Interviewer: One arginine on a helix of nitrogen regulatory protein P-II, from Alphaproteobacteria, draws contacts from all three loops of a nanobody and from its framework.
The target sequence is: MIETVTRKRIEILADTALLTRVTDAIERADITGWSVTPVLSGKGSDGHWREERVMGTDKVIVLTIAAEDKAMALAEDLAPVLTKYGFILSMWDVQVIRGERF
The starting nanobody is: QVQLQESGGGLVQAGGSLRLSCAASGITSDLTVMAWYRQTPGKQRERIAIIYKSGIAFYVDSVKGRFTISRDDAKNTMYLQMNSLIPEDTAVYYCNLWELGPDPDYQFWGRGTQVTVSS

Folding the sequences together gives this model.
């Protein structure tokens, strides 16, 4: 029998240069882990960005899972940078196997 | 320069209560996250409570239900109400706060205040 718990899956589109600001906020909320993926290309309301440059990526997506109260704390912690730098934080409910670890 | 002043520590009998305060001066932008840590001799400093600007707070299990963290942003002051104290709560208590900065945010520590709980 597999048991699950409901958690928030969190996705943060952020500037690569400010990744530490995002990961520091995750650590402060006692969220146990995250992963970072580069963004190949994209478009926001303020224009396009893309990774075509050989030197690296302009944007990353940071992914994590957290209990709802930790997810809301993370969102509050990041609110100033969401507005200032145009980061996007979104979240949705997921069922997590072994959710006690999150 | 930002400076933190802890107060409210001291000697108290088991079962008693104390209220710690941490007042910050020299703040030029928003305080974001505030926390209380404690340290006993020979052990690493442990975060026991954290509070966000909205009032969302988390505690380690050993103090849940007995300690309450709060903040007064008009006074740039954080509090820790400590009830039902036990000898194991004896430690130096440090305030920790973060000020919104350009990146990274600025982190500050107090000098610590001794809490001693006698049996």
């Amino acid at each position: 029998m597999i048991e699950t718990v409901t958690r928030k899956r969190i996705e943060i589109l952020a500037d690569t240069a400010l990744l530490t600001r995002v990961t520091d906020a995750i650590e402060r909320a006692d969220i146990t882990g995250w992963s970072v993926t580069p963004v190949l290309s994209g478009k926001g309301s303020d224009g396009h960005w893309r990774e075509e440059r050989v030197m690296g990526t302009d944007k990353v997506i940071v992914l994590t899972i957290a209990a709802e109260d930790k997810a809301m704390a993370l969102a509050e912690d990041l609110a100033p940078v969401l507005t200032k730098y145009g980061f996007i934080l979104s979240m949705w409910d997921v069922q997590v196997i072994r959710g006690e670890r999150f | 320069q930002v400076q933190l002043q802890e107060s409210g520590g001291g000697l108290v009998q088991a079962g008693g209560s104390l209220r710690l305060s941490c007042a910050a001066s020299g703040i030029t932008s928003d305080l974001t996250v505030m926390a209380w840590y404690r340290q006993t001799p020979g052990k690493q400093r442990e975060r026991i409570a954290i509070i966000y600007k909205s009032g969302i707070a988390f505690y380690v299990d050993s103090v849940k239900g007995r300690f309450t963290i709060s903040r007064d942003d008009a006074k740039n002051t954080m509090y820790l109400q400590m009830n039902s104290l036990i000898p194991e709560d004896t430690a130096v208590y440090y305030c920790n706060l973060w000020e919104l900065g350009p990146d990274p945010d600025y982190q500050f520590w107090g000098r610590g205040t001794q809490v001693t709980v006698s049996s």
Which arginine is it, and what surrounds it?

Designer: It is the target's Arg28. The nanobody's Val33, Ile50 and Trp98 lie against it, while the side chains of Arg47 and Tyr52 hydrogen-bond to its backbone. Arg47 also forms a salt bridge with the target's Asp30. On another helix, the target's Ala73 meets Tyr52 and Ile56 of the nanobody, and the target's Glu76 takes backbone hydrogen bonds from Lys53 and Ser54. CDR3 reaches the target's Arg21 and Pro80. All of this is computed, not measured: the structures are models, and each change in binding reflects how a structure prediction model scores that variant's interface. Whether any of these designs really binds is unknown.

Interviewer: Step 1 is D105A, in CDR3. What does it do?

Designer: D105A is predicted to bind better, so it enters the parent sequence. Asp105 forms a salt bridge with the target's Arg21; Ala105 only grazes that residue. Elsewhere, the nanobody's Leu31 now meets the target's Pro80, and its Leu100 shifts from Pro80 to the target's Asp77. The contacts don't clearly explain why losing a salt bridge helps.

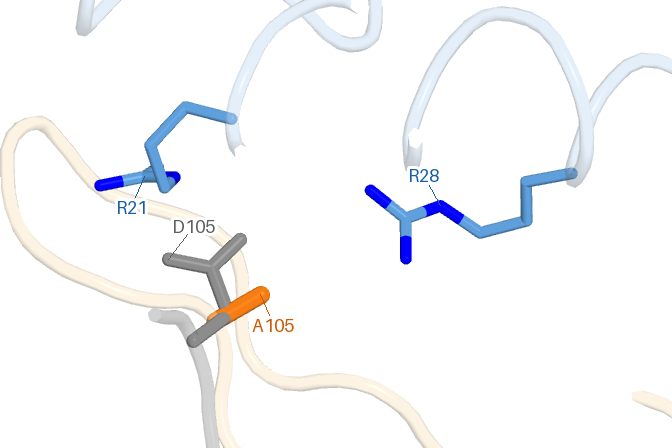
Close-up of D105A, with the old side chain in gray, the new one in orange, and the target's Arg21 and Arg28 in blue. These views use one predicted model apiece and draw its polar contacts as dashes; the text follows the consensus of the predictions, so the two can differ.

Interviewer: Step 2 is G101Q, also in CDR3, where the parent's glycine makes a backbone hydrogen bond to the target's Arg21.

Designer: Predicted binding is reduced, and the parent sequence stays as it is. Gln101 loses that backbone bond and sits only loosely near the target's Arg21 and Lys84. The nanobody's Ile56 also loses the target's Met72. A likely reason is size: glycine has no side chain to accommodate, and glutamine does.

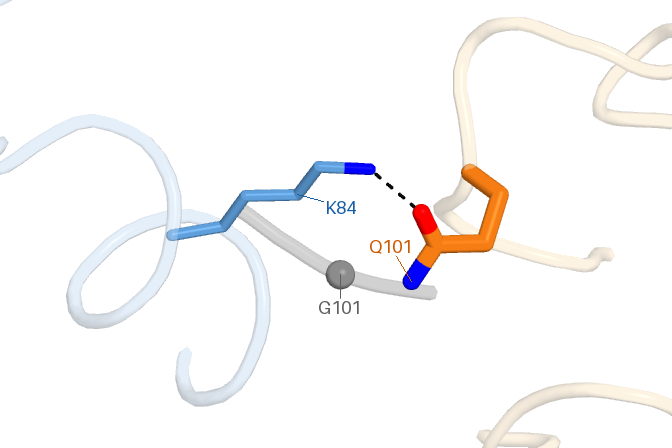
Close-up of G101Q, with the old binder laid onto the new pose and the target's Lys84 drawn.

Interviewer: Step 3 moves to CDR1 with L31Q. Leu31 rests on the target's Pro80.

Designer: L31Q is expected to help, and it joins D105A in the parent sequence. Gln31 touches the target's Pro80 and Glu76 only lightly, so added contact is not the explanation. Perhaps a polar side chain is simply more at ease than leucine beside a charged glutamate.

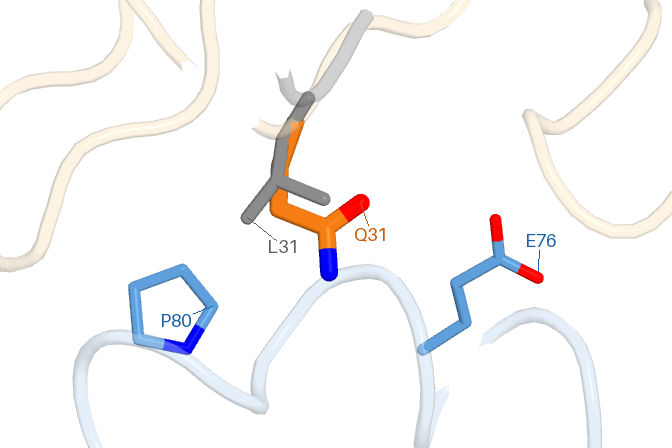
Close-up of L31Q, with the target's Glu76 and Pro80 drawn.

Interviewer: Step 4 is S54N in CDR2. Ser54 bonds to the target's Glu76 through both its backbone and its side chain.

Designer: Predicted affinity decreases sharply, so the mutation is not kept. Asn54 still lies against the target's Glu76, but both of those hydrogen bonds are gone, as is the one from the backbone of neighboring Lys53. Asparagine is also polar, so the trouble may be its larger size, which seems to disturb a tight turn of contacts around Glu76.

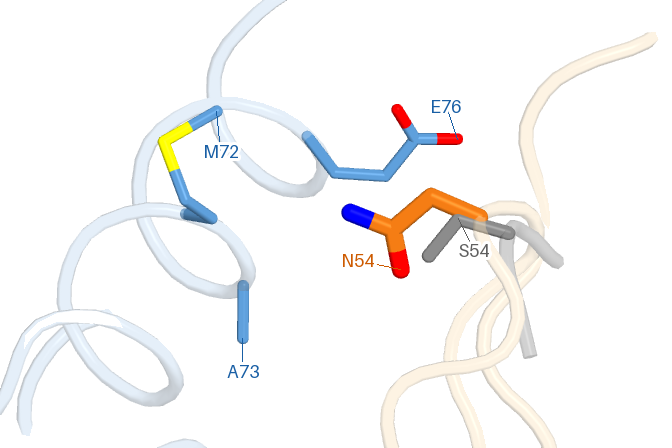
Close-up of S54N, with the target's Met72, Ala73 and Glu76 drawn.

Interviewer: Step 5 is W98Y in CDR3, where Trp98 covers the target's Arg28.

Designer: Predicted binding is essentially unchanged, and the parent sequence keeps its tryptophan. Tyr98 lies against the target's Arg28 just as Trp98 does. Both are aromatic, and that shared character is probably enough here.

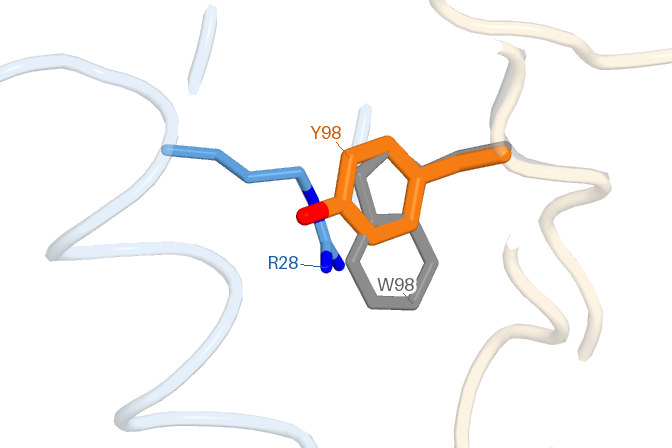
Close-up of W98Y, with the target's Arg28 drawn.

Interviewer: Step 6 is Y52E in CDR2. Tyr52 hydrogen-bonds to the backbone of the target's Arg28 and Ala29, and rests on the target's Ala73 and Glu76.

Designer: Y52E is predicted to bind far worse and is dropped. The model no longer settles on a reliable arrangement, so no new contacts can be assigned to Glu52. One plausible reason is charge: the mutation swaps an aromatic ring for a negative side chain close to the target's own negative Glu76.

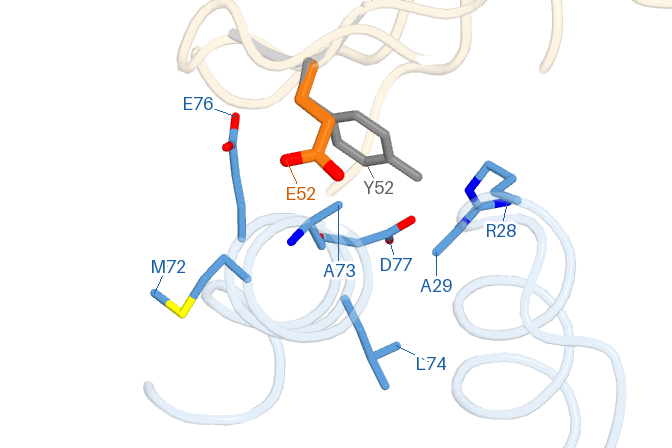
Close-up of Y52E, with the variant laid onto the earlier design's pose and the target's Arg28, Ala29, Met72, Ala73, Leu74, Glu76 and Asp77 drawn.

Interviewer: Step 7 is I56V, at the CDR2 position that sits against the target's Met72 and Ala73.

Designer: This one is expected to hurt, and isoleucine stays. Val56 loses Met72 and has only faint contact with the target's Ala73 and Asp69. Valine is just as nonpolar but one carbon shorter, so it probably fills the space less well.

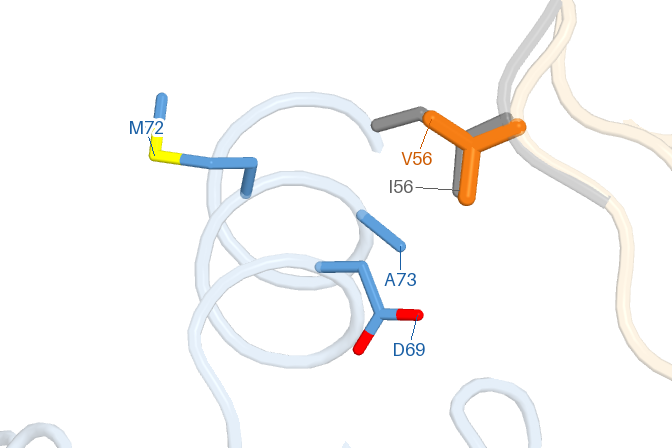
Close-up of I56V, with the target's Asp69, Met72 and Ala73 drawn.

Interviewer: Step 8 returns to CDR3 with A105Y, replacing the alanine now in the parent sequence.

Designer: Predicted affinity increases, and Tyr105 becomes part of the parent sequence. Ala105 touches only the target's Arg21. Tyr105 lies against the target's Arg21, Asp24 and Arg28, and hydrogen-bonds to the last two. Tyrosine brings both an aromatic ring and a polar hydroxyl, which likely suits a patch of charged side chains. The nanobody's Gln31 also gains firmer contact with the target's Pro80.

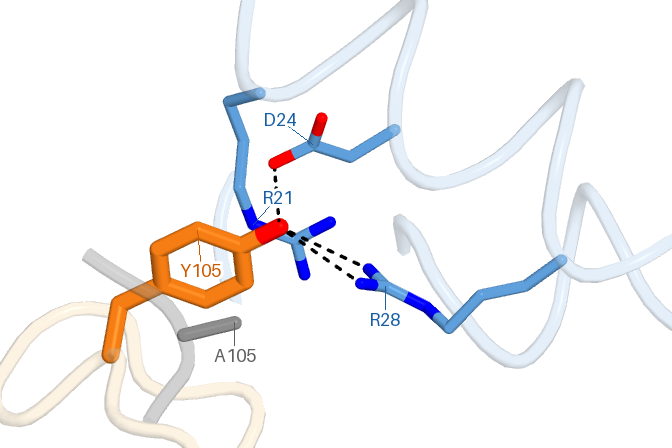
Close-up of A105Y, with the target's Arg21, Asp24 and Arg28 drawn.

Interviewer: Step 9 is G101D. Does Gly101 still make its backbone bond to the target's Arg21?

Designer: Predicted binding is unchanged with G101D, which is not carried forward, and no, that bond is already gone once Tyr105 is in place. Glycine and aspartate alike only brush the target's Pro80. With so little at stake in this parent, the position plausibly tolerates the new charge.

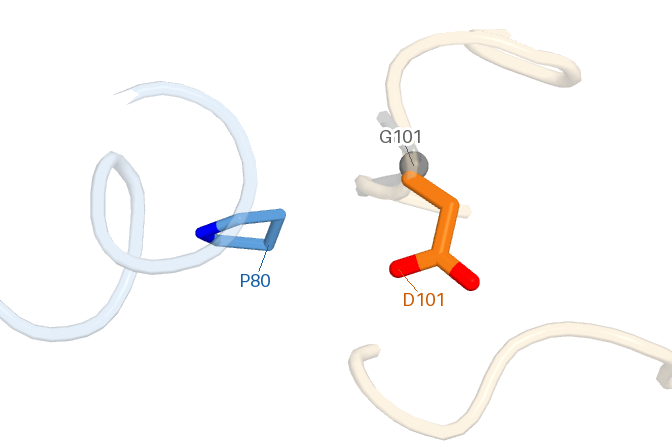
Close-up of G101D, with the target's Pro80 drawn.

Interviewer: Step 10 is I50L, in CDR2, at a side chain that rests on the target's Arg28.

Designer: The variant is predicted to bind about as well as the parent sequence, which keeps isoleucine. Leu50 holds the same contact with the target's Arg28, as might be expected from a side chain of equal size and similar greasiness. Around it, the nanobody's Arg47 loses its salt bridge with the target's Asp30, while Tyr52 gains a hydrogen bond to the target's Asp77.

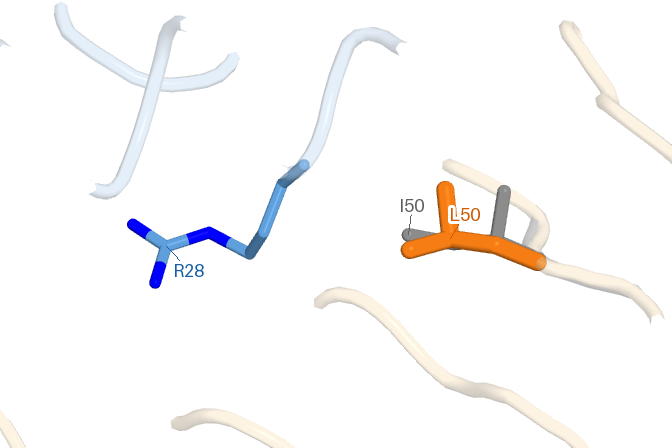
Close-up of I50L, with the target's Arg28 drawn.

Interviewer: Step 11 puts a charge at the same place: I50E.

Designer: Predicted affinity is lower, and the mutation is left out. Glu50 makes only weak contact with the target's Arg28, Ala29 and Asp30. Arg47 again loses its salt bridge with the target's Asp30, but I50L loses it too at no predicted cost, so that loss alone is a poor explanation. The likelier one is a charged side chain replacing a nonpolar one that lies snugly on the target.

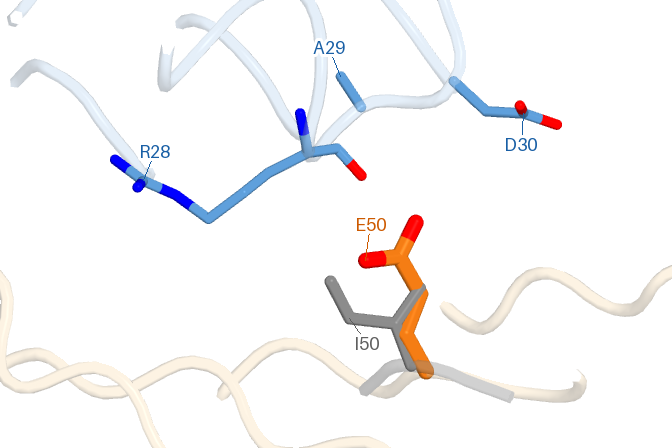
Close-up of I50E, with the target's Arg28, Ala29 and Asp30 drawn.

Interviewer: Step 12 is D30S, in the nanobody's CDR1, not to be confused with the target's Asp30.

Designer: Predicted binding stays level, and the nanobody keeps its aspartate. Neither Asp30 nor Ser30 of the nanobody has a steady contact with the target, which fits the lack of change.

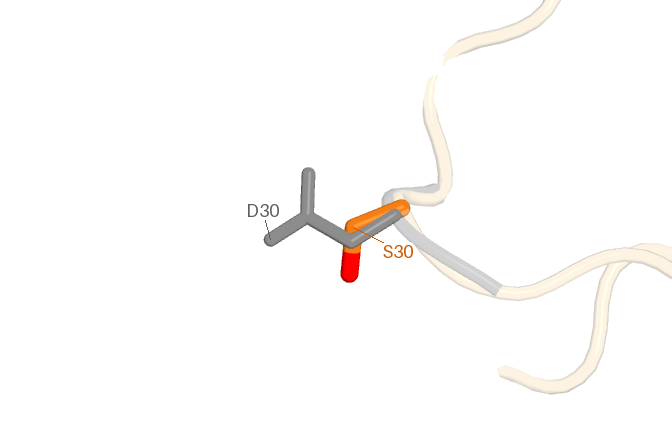
Close-up of D30S, with no target residue close enough to be drawn.

Interviewer: Step 13 is L100D in CDR3. Leu100 makes a backbone hydrogen bond to the target's Arg21 and rests on the target's Asp77.

Designer: L100D is expected to hurt badly, so leucine remains. Asp100 does gain a salt bridge with the target's Arg21, but the backbone bond to that residue disappears. The nanobody's Tyr52, Phe58 and Pro102 each lose a contact as well. The new charge pair apparently does not repay the loss of a nonpolar side chain and its surroundings.

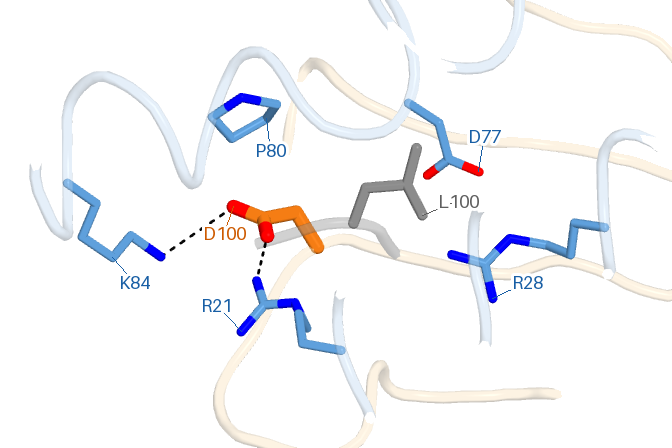
Close-up of L100D, with the target's Arg21, Arg28, Asp77, Pro80 and Lys84 drawn.

Interviewer: Step 14 is Y105R, which tests a positive charge where Tyr105 sits.

Designer: Predicted binding is reduced, and Tyr105 stays. Arg105 forms a salt bridge with the target's Asp24, yet it also lies close to the target's Arg21 and Arg28. Repulsion between like charges probably outweighs the one favorable pair.

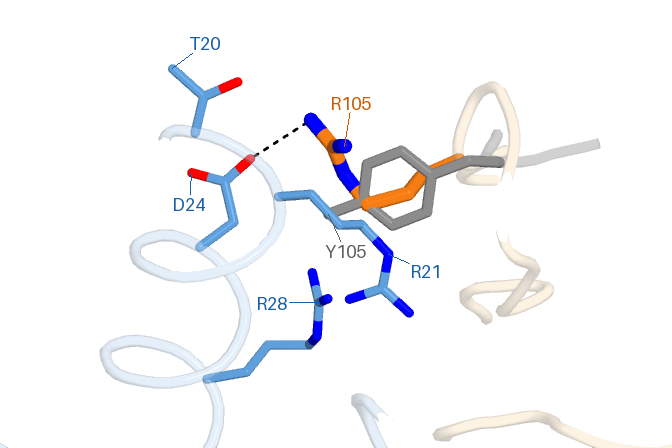
Close-up of Y105R, with the target's Thr20, Arg21, Asp24 and Arg28 drawn.

Interviewer: Step 15 is P104G. Pro104 is in CDR3 but has no steady contact with the target.

Designer: Even so, predicted affinity is much lower, and the proline is kept. Gly104 lightly touches the target's Arg21 and Tyr85, and Pro102 and Asp103 of the nanobody gain backbone bonds. Against that, Arg47 loses both the target's Arg28 side chain and its salt bridge with the target's Asp30, and Leu100 loses its backbone bond to Arg21. Glycine is far more flexible than proline, so the loop may be less well held in shape.

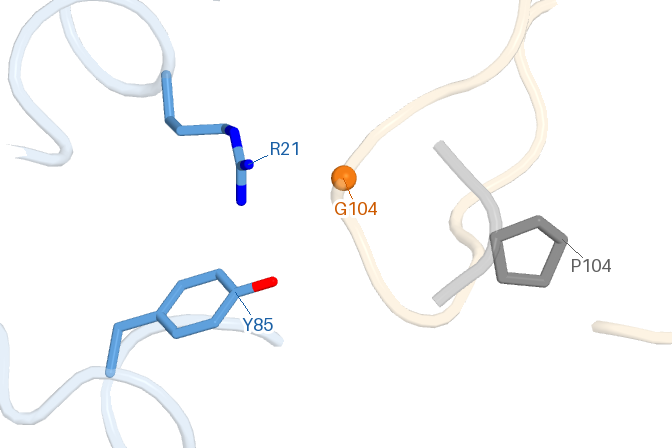
Close-up of P104G, with the old binder laid onto the new pose and the target's Arg21 and Tyr85 drawn.

Interviewer: Step 16 is Y105N, a smaller polar side chain at 105.

Designer: Y105N is predicted to bind worse, so it goes no further. Asn105 bonds to the target's Arg21 but gives up the target's Asp24 and Arg28. Being polar is evidently not sufficient in the model; the missing aromatic ring is a likely reason.

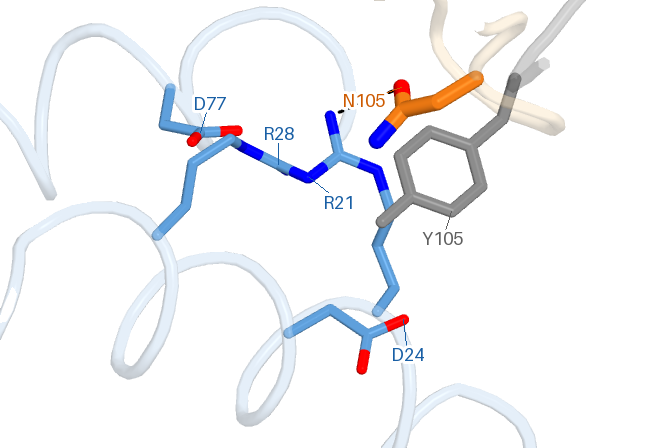
Close-up of Y105N, with the target's Arg21, Asp24, Arg28 and Asp77 drawn.

Interviewer: Step 17 is L100Y, an aromatic ring in place of leucine.

Designer: Predicted affinity decreases, and Leu100 holds its place. Tyr100 reaches both Asp77 and Pro80 of the target, but the backbone bond from position 100 to the target's Arg21 is lost, as it is with L100D. The bulkier ring may not let the loop sit as closely.

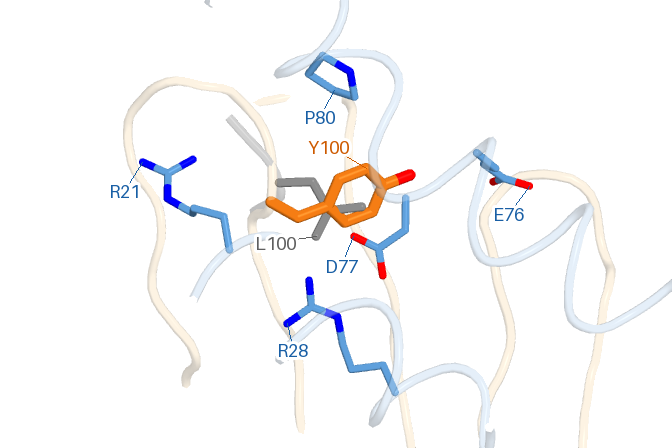
Close-up of L100Y, with the target's Arg21, Arg28, Glu76, Asp77 and Pro80 drawn.

Interviewer: Step 18 is Y52R, a positive charge at the CDR2 tyrosine.

Designer: Predicted binding is greatly reduced, and tyrosine stays. Arg52 gains a salt bridge with the target's Asp77 and keeps a bond to the backbone of Arg28, but it brings like charge near that arginine. The backbone bonds from Lys53 and Ser54 to the target's Glu76 vanish too. Charge repulsion is a reasonable partial explanation.

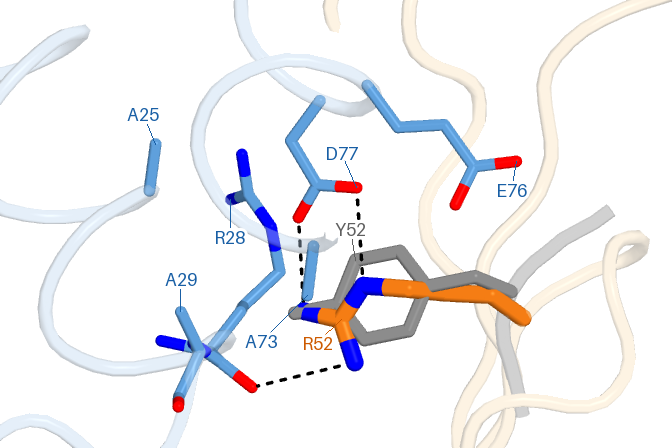
Close-up of Y52R, with the target's Ala25, Arg28, Ala29, Ala73, Glu76 and Asp77 drawn.

Interviewer: Step 19 is Y105W, which keeps an aromatic ring at 105.

Designer: The mutation is expected to hurt, and the parent sequence is unchanged. Trp105 lies against Leu18 and Arg21 of the target but loses Asp24 and Arg28, including both hydrogen bonds. A ring without tyrosine's hydroxyl seems not to be enough.

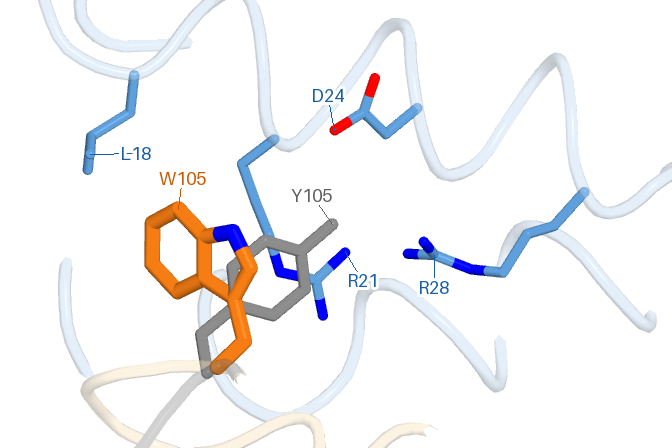
Close-up of Y105W, with the target's Leu18, Arg21, Asp24 and Arg28 drawn.

Interviewer: Which design stands at the end?

Designer: The parent sequence after step 8, which is the start plus L31Q/D105Y. It is predicted to bind far better than the starting nanobody.
The final sequence is: QVQLQESGGGLVQAGGSLRLSCAASGITSDQTVMAWYRQTPGKQRERIAIIYKSGIAFYVDSVKGRFTISRDDAKNTMYLQMNSLIPEDTAVYYCNLWELGPDPYYQFWGRGTQVTVSS

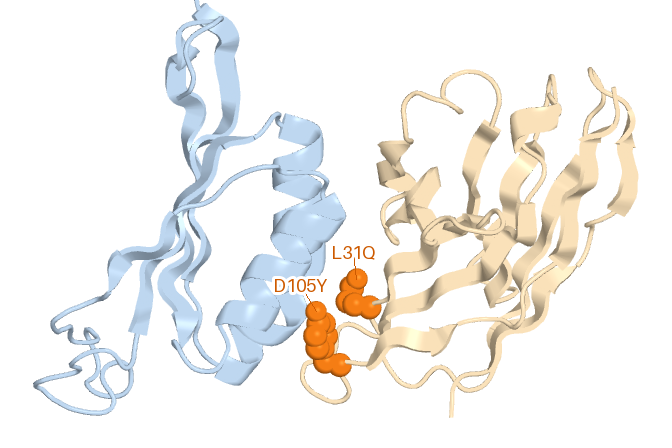
The whole final complex, with the target in pale blue, the binder in pale orange, and the side chains that differ from the start as orange spheres.

Interviewer: What does this target want from a binder?

Designer: The predictions favor tyrosine at two positions. At 105 it does better than alanine, arginine, asparagine or tryptophan, apparently because it joins a ring to hydrogen bonds with the target's Asp24 and Arg28. At 52, glutamate and arginine both cost a great deal.

Nonpolar side chains suit the positions around them. Position 50 accepts isoleucine or leucine but not glutamate, 56 prefers isoleucine to valine, and 100 prefers leucine to aspartate or tyrosine. Position 98 takes either tryptophan or tyrosine against the target's Arg28. Serine at 54 is favored over asparagine beside the target's Glu76, and glutamine at 31 over leucine.

Loop shape appears to matter as well: Pro104 is worth keeping despite having no steady contact. Position 101 is less certain, since glutamine and aspartate are tried in different parent sequences. Arg47, Lys53, Phe58 and Pro102 also touch the target, but no mutation tests them.

The main thing to avoid is adding charge for the sake of a salt bridge. L100D, Y105R and Y52R each gain one and are still predicted to bind worse, while D105A gives one up and is predicted to bind better.